Designing a minibinder against a Listeria methyltransferase

The starting design is a helical minibinder of 63 residues that lies against methylated-DNA--protein-cysteine methyltransferase, a DNA repair protein from Listeria.

Target sequence: MFYGTMQEQGLVLAKTKTGVCYIGNSLDQLKSWKKRHLPKEDLQYDEARLALEKQQLLDYYQGKRQTFDFPLDLEATPFSKSVYQALQQIPYGHTTTYGEIAEKIGRKAAVRAVGRAIGANPIWIVIPCHRVIGKDGSLTGYAGGLDMKTALLALEKAQK

Starting binder sequence: SSEAVREMFRQIAEVIRELRRRGKKVTPRTIRRIYRVFQFRYLEPGDEREAERRLRRLMREYQ

Here is the predicted structure of the unmutated complex.
Amino acid sequence: MFYGTMQEQGLVLAKTKTGVCYIGNSLDQLKSWKKRHLPKEDLQYDEARLALEKQQLLDYYQGKRQTFDFPLDLEATPFSKSVYQALQQIPYGHTTTYGEIAEKIGRKAAVRAVGRAIGANPIWIVIPCHRVIGKDGSLTGYAGGLDMKTALLALEKAQK
Amino acid sequence: SSEAVREMFRQIAEVIRELRRRGKKVTPRTIRRIYRVFQFRYLEPGDEREAERRLRRLMREYQ
């Protein structure tokens, strides 16, 4: 698998042969995640391998792109995959609740497990866990921290 | 342009206000993280010096 960075955005990205498997803010966290999920993959630095994905993320930060079309490699349980697929249906600039996600995947009683899957999201922004809020408006459960979640929501609602 | 920089800091101020409303401590590091989210949306070539000046002033307010 290959990894690269977006230094000005503070992101680390990784991809396998299948697709992007990780977007976060720490190489150490990527290495820990890889050890748990893809222990047999070799991790190699290669910025050129991620050029398309980095450009789409840059376009997103610039307000030029609202959706992503590169393939993903979701290394997760069937339950977590269903959560992440439901997150991908939340439109840019919109929010939903943890309970609404649980209902959408047919697991109305599993709101806590949905929250855990969202907090463990390995592919930030592209799987839009920042778009899920508590029913009371709380912003718990975002792996990138509350400040990044709040800023991304504001970016998506910004005009011009 | 000066208009683009002003609009960016208006948005940053709104994010700061939202974080404070939710009981979160806002620090200079918090402000720089928010700035990193917005800079590519708003800044044009040549805006960097004015934007950095305003950022440093804002960060000093939250020490």
């Amino acid at each position: 698998m290959f990894y690269g960075t977006m230094q000005e955005q503070g992101l680390v990205l990784a991809k396998t042969k299948t697709g992007v498997c990780y977007i976060g803010n720490s190489l150490d966290q990527l290495k820990s995640w890889k050890k748990r999920h893809l222990p047999k993959e070799d991790l190699q630095y290669d910025e050129a391998r991620l050029a398309l994905e980095k450009q789409q993320l840059l376009d997103y930060y610039q307000g030029k792109r609202q959706t992503f079309d590169f393939p993903l490699d979701l290394e997760a349980t069937p339950f977590s995959k269903s959560v992440y697929q439901a997150l991908q249906q939340i439109p840019y600039g919109h929010t939903t609740t943890y309970g609404e996600i649980a209902e959408k995947i047919g697991r109305k009683a599993a709101v806590r497990a949905v929250g855990r899957a969202i907090g463990a999201n390995p592919i930030w922004i592209v799987i839009p866990c920042h778009r899920v809020i508590g029913k009371d408006g709380s912003l718990t459960g975002y792996a990138g921290g509350l400040d990044m979640k709040t800023a991304l929501l504001a970016l998506e609602k910004a005009q011009k | 342009s000066s208009e683009a920089v002003r609009e960016m800091f208006r948005q940053i101020a709104e994010v700061i206000r939202e974080l404070r409303r939710r009981g979160k401590k806002v620090t200079p590091r918090t402000i720089r993280r928010i700035y990193r989210v917005f800079q590519f949306r708003y800044l044009e070539p040549g805006d960097e010096r004015e934007a950095e000046r305003r950022l440093r002033r804002l960060m000093r307010e939250y020490q």

The binder's first two helices flank a target helix running through Leu146, Asp147, Thr150, Ala151 and Leu155. Binder Val15, Leu19, Ile34, Val37 and Phe38 supply nonpolar contacts, and binder Arg33 forms a salt bridge with target Asp147. At one edge, binder Arg22 reaches the target loop at Gly137; at the other, binder Arg36 and Phe40 meet the region around target Gln7, Glu8 and Tyr61.

All structures and binding effects here come from computation, not from experiment. Each trial makes substitutions in the template, the best binder so far, and is compared with it.

What happens with R20E, a charge reversal in the first helix? Predicted binding is essentially unchanged, and the template keeps Arg20. Neither side chain makes lasting contact with the target, which probably explains the indifference.

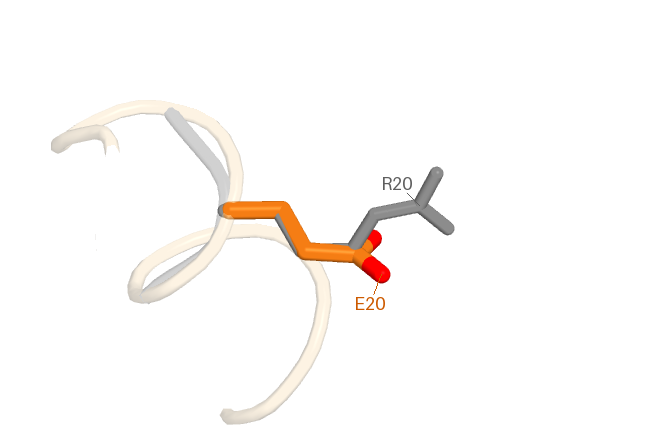
R20E has no target residue near enough to draw; in the close-ups, old side chains are gray, new ones orange and target residues blue. Each close-up shows one of several predicted models, with close polar atoms joined by dashes; the text counts only contacts that most of the models share.

How do R36H, V37I and F38L fare together in the second helix? They reduce predicted binding and are dropped. Binder His36 loses arginine's hydrogen bond to the target Gln7 backbone. Binder Ile37 trades target Leu155 for Met148, while the smaller Leu38 no longer reaches target Ala151. Any of these could contribute.

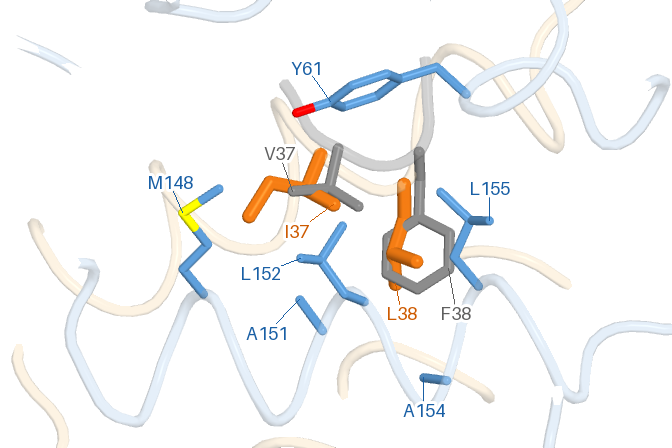
V37I and F38L with target Met148, Ala151, Ala154 and Leu155.

What about R22E, R36Q and F40W? Predicted binding is reduced, so the template stands. Binder Trp40 keeps phenylalanine's partners, but Glu22 and Gln36 lose the hydrogen bonds to the backbones of target Gly137 and Gln7. Both are shorter than arginine and may not reach. Binder Val15 and Glu18 also lose their contacts.

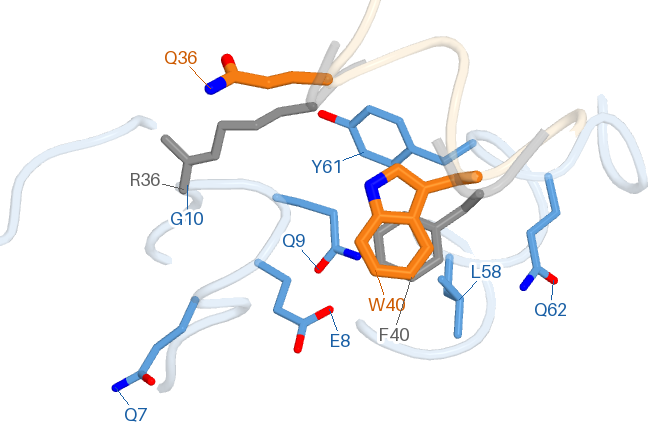
F40W and R36Q with target Gln7, Glu8, Gln9 and Tyr61.

Does K24E, in the loop between the first two helices, make a difference? It improves predicted binding, and Glu24 enters the template. Both side chains rest against target Leu146, so the contacts do not explain the gain. One possibility is that a negative charge suits this lysine- and arginine-rich stretch of the binder.

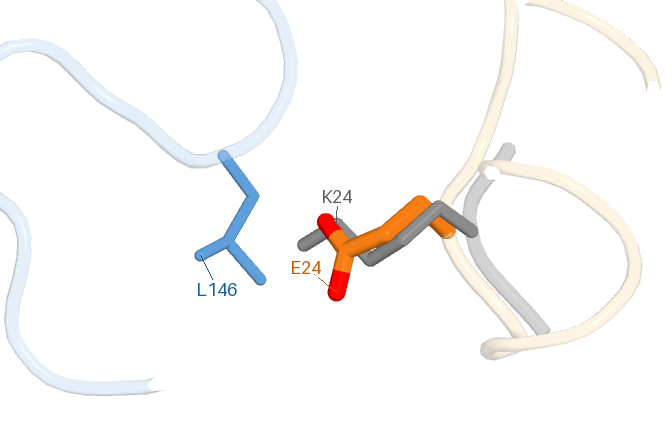
K24E beside target Leu146.

What follows from L19T, V37I and F38V? Predicted binding is greatly reduced, and the variant is discarded. The model cannot place it reliably. Binder Leu19 and Phe38 had covered target Thr150 and Ala151 respectively, and shorter, branched replacements may leave gaps there while also favoring helix formation less.

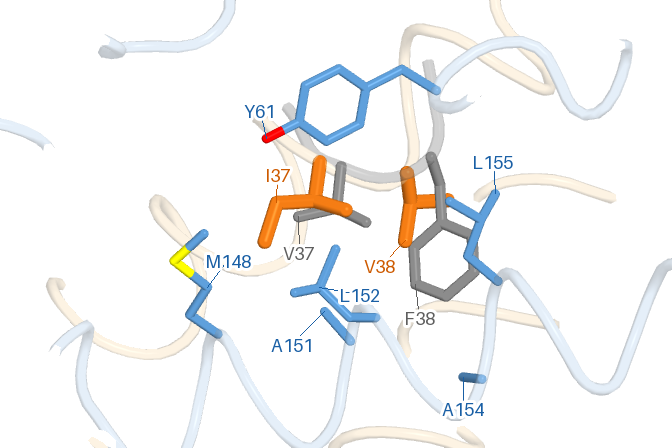
V37I and F38V with target Ala151, Leu152, Ala154 and Leu155.

How does the combination R22Y, F38L and E48L do? Predicted binding is improved, and all three are carried forward. Binder Tyr22 lies against target Gly137 and Leu139, offering a broad ring in place of arginine's hydrogen bond. Binder Leu38 retains only target Leu155, and Leu48, in the third helix, stays clear of the target. The ring is a plausible source of the gain, but is not tested alone.

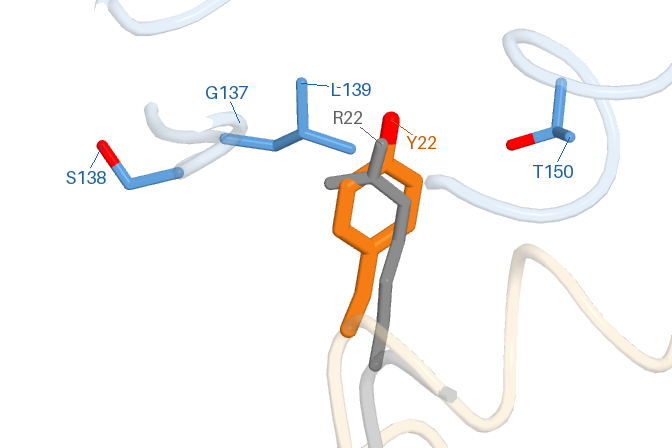
R22Y with target Gly137, Ser138 and Leu139.

What does I34W do in the second helix? Predicted binding is sharply reduced, with no dependable docked structure, and Ile34 stays. That binder isoleucine only grazes target Asp147 and Ala151. Light contact need not mean spare room: tryptophan is probably too bulky to fit between the helices.

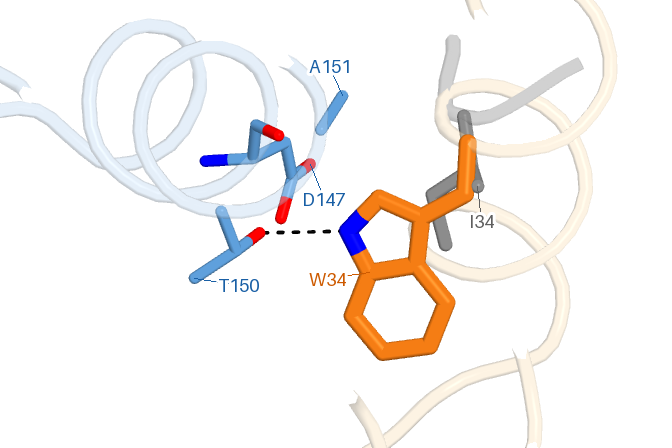
I34W with target Asp147, Thr150 and Ala151.

What comes of E18R, Y22R and R36Q? The result is a large reduction in predicted binding, and none is kept. Binder Arg18 still touches target Thr150, and Arg22 regains the hydrogen bond to target Gly137. Binder Gln36, however, loses target Gln9 and only brushes Glu8. A restored hydrogen bond does not guarantee a better prediction.

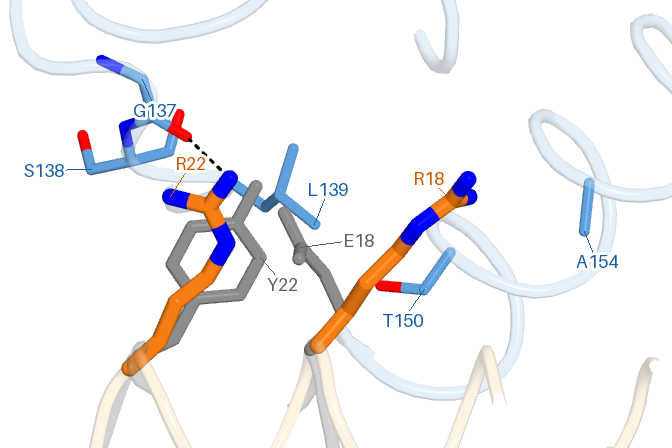
Y22R and E18R with target Gly137, Leu139 and Thr150.

Where do T30R, I34M and F40Y lead? Predicted binding is strongly reduced, and the template stands. Binder Arg30 gains a salt bridge with target Asp147, which binder Arg33 already pairs with. Meanwhile binder Met34 loses target Ala151, Tyr40 moves from target Glu8 and Gln9 toward Gln62, and Leu19 leaves target Thr150. The lost packing may outweigh the extra charge pair.

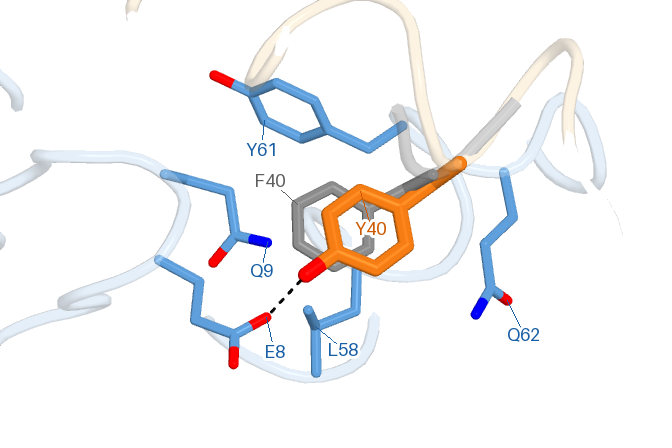
F40Y with target Glu8, Gln9, Tyr61 and Gln62.

What is the effect of Y22L, E24Y and R33E? They reduce predicted binding and are set aside. Binder Tyr24 adds a hydrogen bond to the target Leu139 backbone, but Leu22 only skims that loop. Binder Glu33 gives up the hydrogen bond to target Gly144 and the salt bridge with Asp147, putting like charges together, which is probably unfavorable.

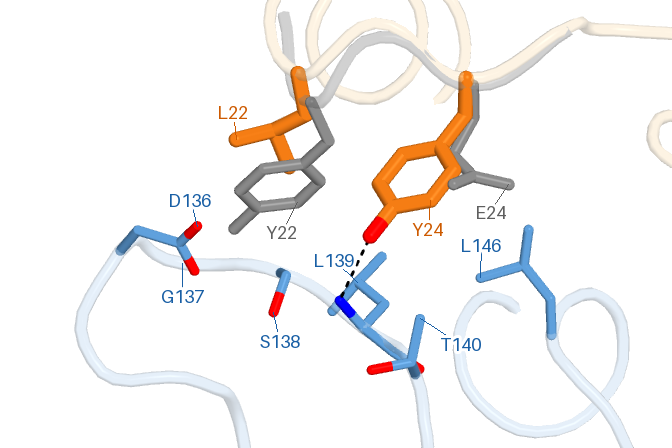
Y22L and E24Y with target Gly137, Leu139 and Leu146, the old binder overlaid on the new pose.

How do E24K, R33K and Y42D compare with the template? Predicted binding is much reduced, no trustworthy complex emerges, and they are dropped. E24K undoes an earlier gain. Binder Lys33 keeps its charge but may not span target Gly144 and Asp147 as arginine's branched tip does, and Asp42 removes a ring that touched target Ala158.

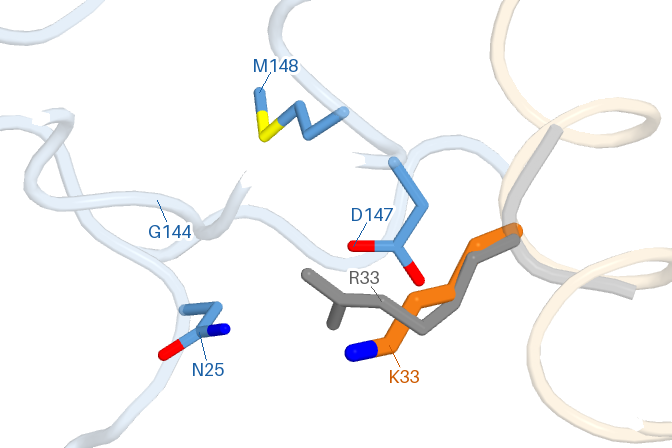
R33K with target Gly144, Asp147 and Met148.

What happens with Q39F, F40A and R41A, late in the second helix? These improve predicted binding and join the template. Binder Phe39 rests against target Glu8, which glutamine only grazed. Binder Ala40 contacts target Tyr61 and Gln62. Binder Ala41 loses target Ala158 but keeps the backbone-to-backbone hydrogen bond with Tyr61, which needs no side chain. Binder Val37 now reaches target Tyr61 too, suggesting that smaller side chains let the helix settle closer, though their separate effects are unknown.

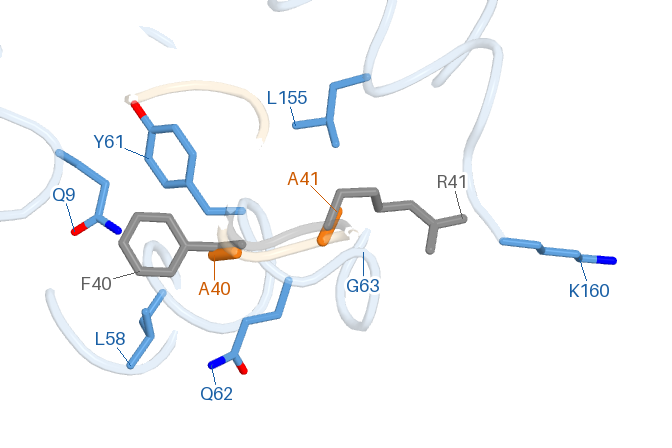
R41A and F40A with target Tyr61, Gln62 and Gly63.

What about L19R, R33H and L38E? Predicted binding is heavily reduced, the binder's position becomes uncertain, and the template stays. Charges replace binder leucines that met target Leu146 and Leu155, and burying a charge is usually costly. Histidine at binder position 33, short and mostly neutral, is also unlikely to keep the salt bridge.

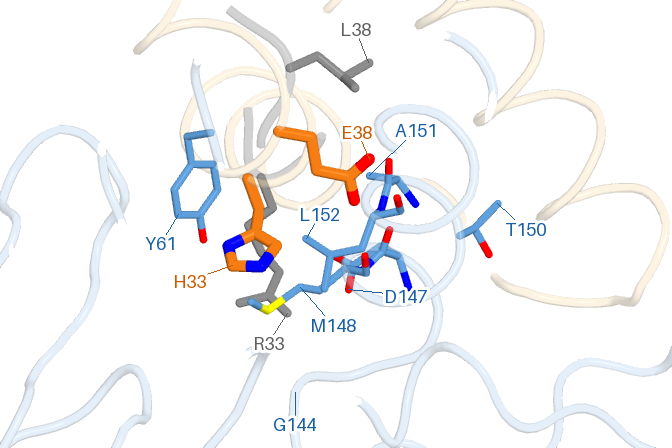
R33H and L38E with target Gly144, Asp147 and Ala151, the variant overlaid on the earlier pose.

How do R36K, L38V and A40Y turn out? Predicted binding is greatly reduced, so none is adopted. Binder Lys36 forms a salt bridge with target Glu8, and Tyr40 adds contacts with target Glu8 and Leu58. But binder Val38 loses target Leu155 and scarcely reaches Ala151. Additions at the edge may not make up for looser central packing.

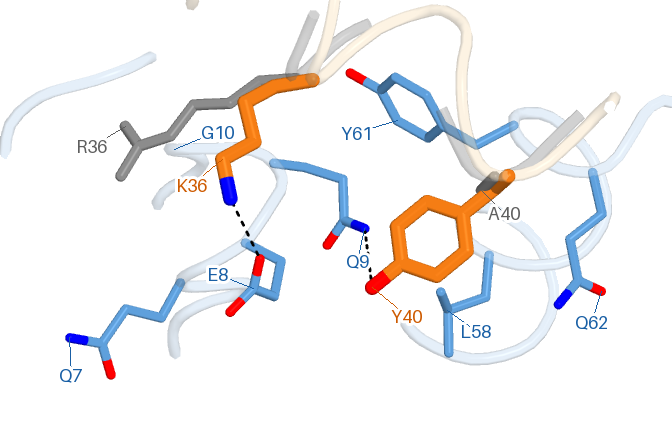
A40Y and R36K with target Glu8, Leu58, Tyr61 and Gln62.

What does E24M do by itself in the loop? It causes a large reduction in predicted binding, and Glu24 remains. Binder Met24 keeps target Leu146 and even adds Asp147, so the contacts do not account for the loss. Since glutamate also outperforms lysine here, its negative charge may be what matters.

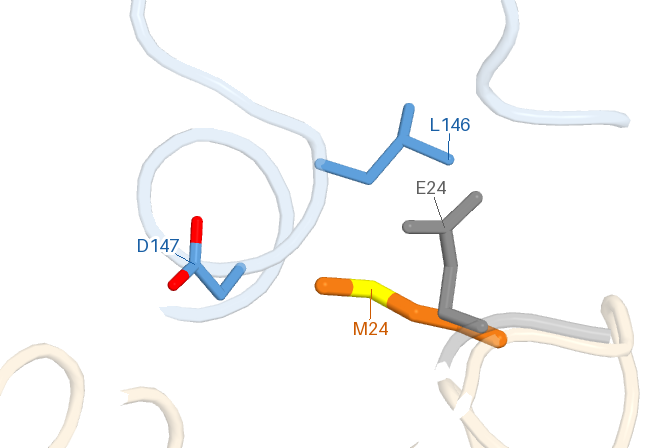
E24M with target Leu146 and Asp147.

What results from Y22I, E24P and Y42F? Predicted binding is severely reduced, with no reliable arrangement of the complex, and they are discarded. In this template, binder Tyr22 hydrogen-bonds to the target Gly137 backbone, which isoleucine's side chain cannot do. Proline removes the charge at binder position 24 and may distort the loop. Binder Tyr42 only grazed target Ala158.

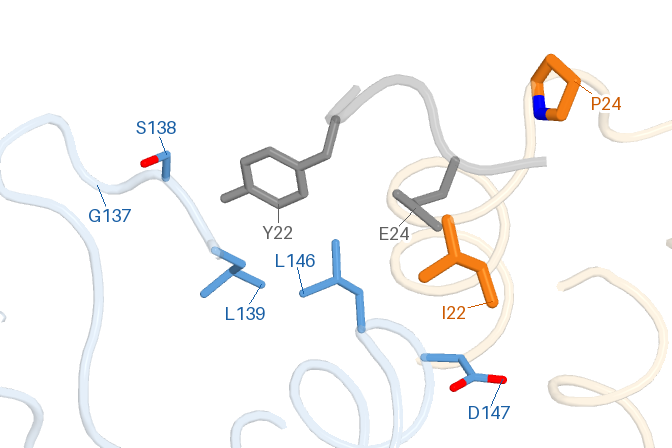
Y22I and E24P with target Gly137, Leu139 and Leu146, the variant overlaid on the earlier pose.

Does the single charge reversal R36E matter? It reduces predicted binding, and Arg36 is retained. Both side chains touch target Gln9, so no lost contact explains the result. Repulsion between the new glutamate and nearby target Glu8 is a reasonable guess.

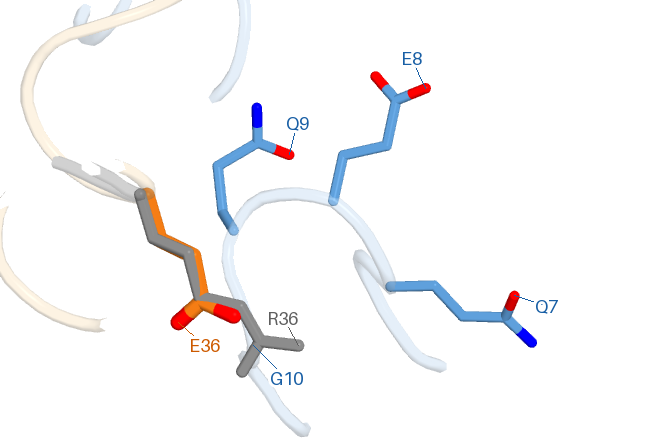
R36E with target Gln7, Glu8 and Gln9.

How do E24M, V37L and F39I fare? Predicted binding is far lower, the model finds no convincing placement, and the template stands. E24M is already costly alone, so the others cannot be judged. Binder Val37 nestles among target Tyr61, Ala151, Leu152 and Leu155, where leucine might crowd, and Ile39 removes the ring beside target Glu8.

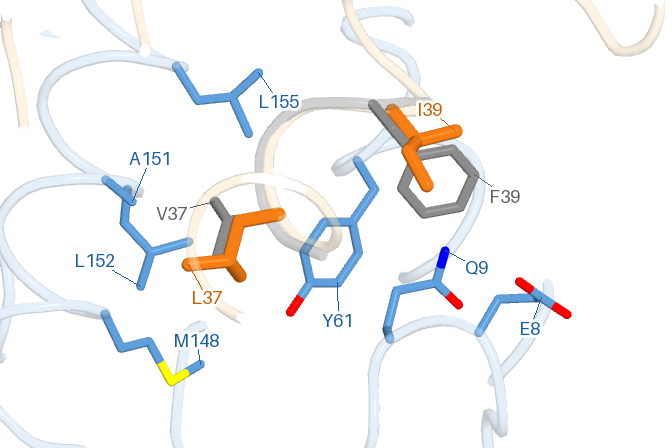
V37L and F39I with target Glu8, Tyr61, Ala151 and Leu155, the variant overlaid on the earlier pose.

What happens with L19A, R36L and L38F? Predicted binding is again greatly reduced, with no credible pose, and none is kept. Alanine at binder position 19 probably cannot cover target Leu146, Asp147 and Thr150, and Leu36 removes a positive charge near target Glu8. Binder Phe38 fitted earlier templates, so it is a less obvious cause.

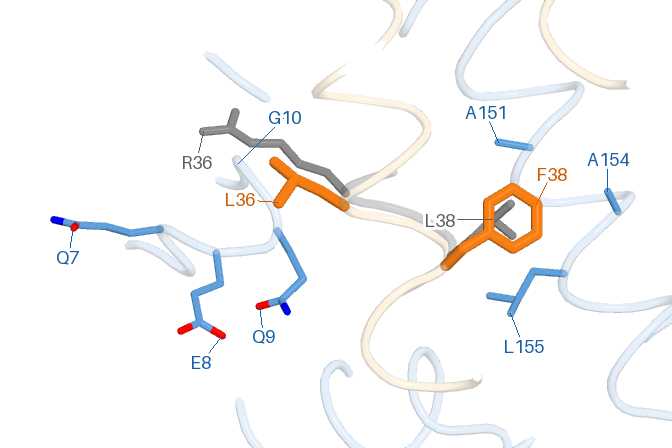
L38F and R36L with target Glu8, Gln9, Ala151 and Leu155.

The best design overall is the template reached with Q39F, F40A and R41A, which also carries R22Y, K24E, F38L and E48L. Its predicted binding is greatly improved over the start, and its interface is modelled with confidence.

Final binder sequence: SSEAVREMFRQIAEVIRELRRYGEKVTPRTIRRIYRVLFAAYLEPGDLREAERRLRRLMREYQ

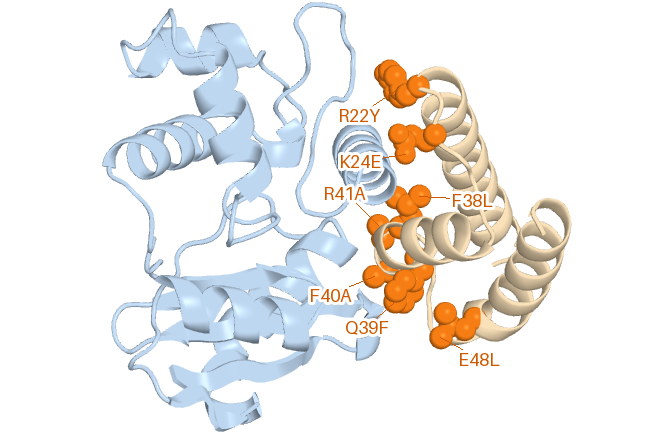
The whole final complex, with the target pale blue, the binder pale orange and side chains that differ from the start as orange spheres.

The predictions favor a snug nonpolar center over target Thr150, Ala151 and Leu155, supplied by binder Val15, Leu19, Ile34, Val37 and Leu38. Around it, they favor binder Arg33 pairing with target Asp147 and Gly144, Tyr22 along the target Gly137 loop, Glu24 beside target Leu146, and Arg36 near target Glu8 and Gln9. At the end of the second helix, they favor binder Phe39 followed by small residues at 40 and 41, where the backbone hydrogen-bonds to target Tyr61.

The clearest things to avoid, each tested alone, are tryptophan at binder position 34, methionine or lysine at 24, and glutamate at 36. Combined substitutions also warn, less directly, against shrinking or charging Leu19 and Leu38, or replacing Arg33. Added contacts and salt bridges are not enough in these predictions; the central fit appears to matter more.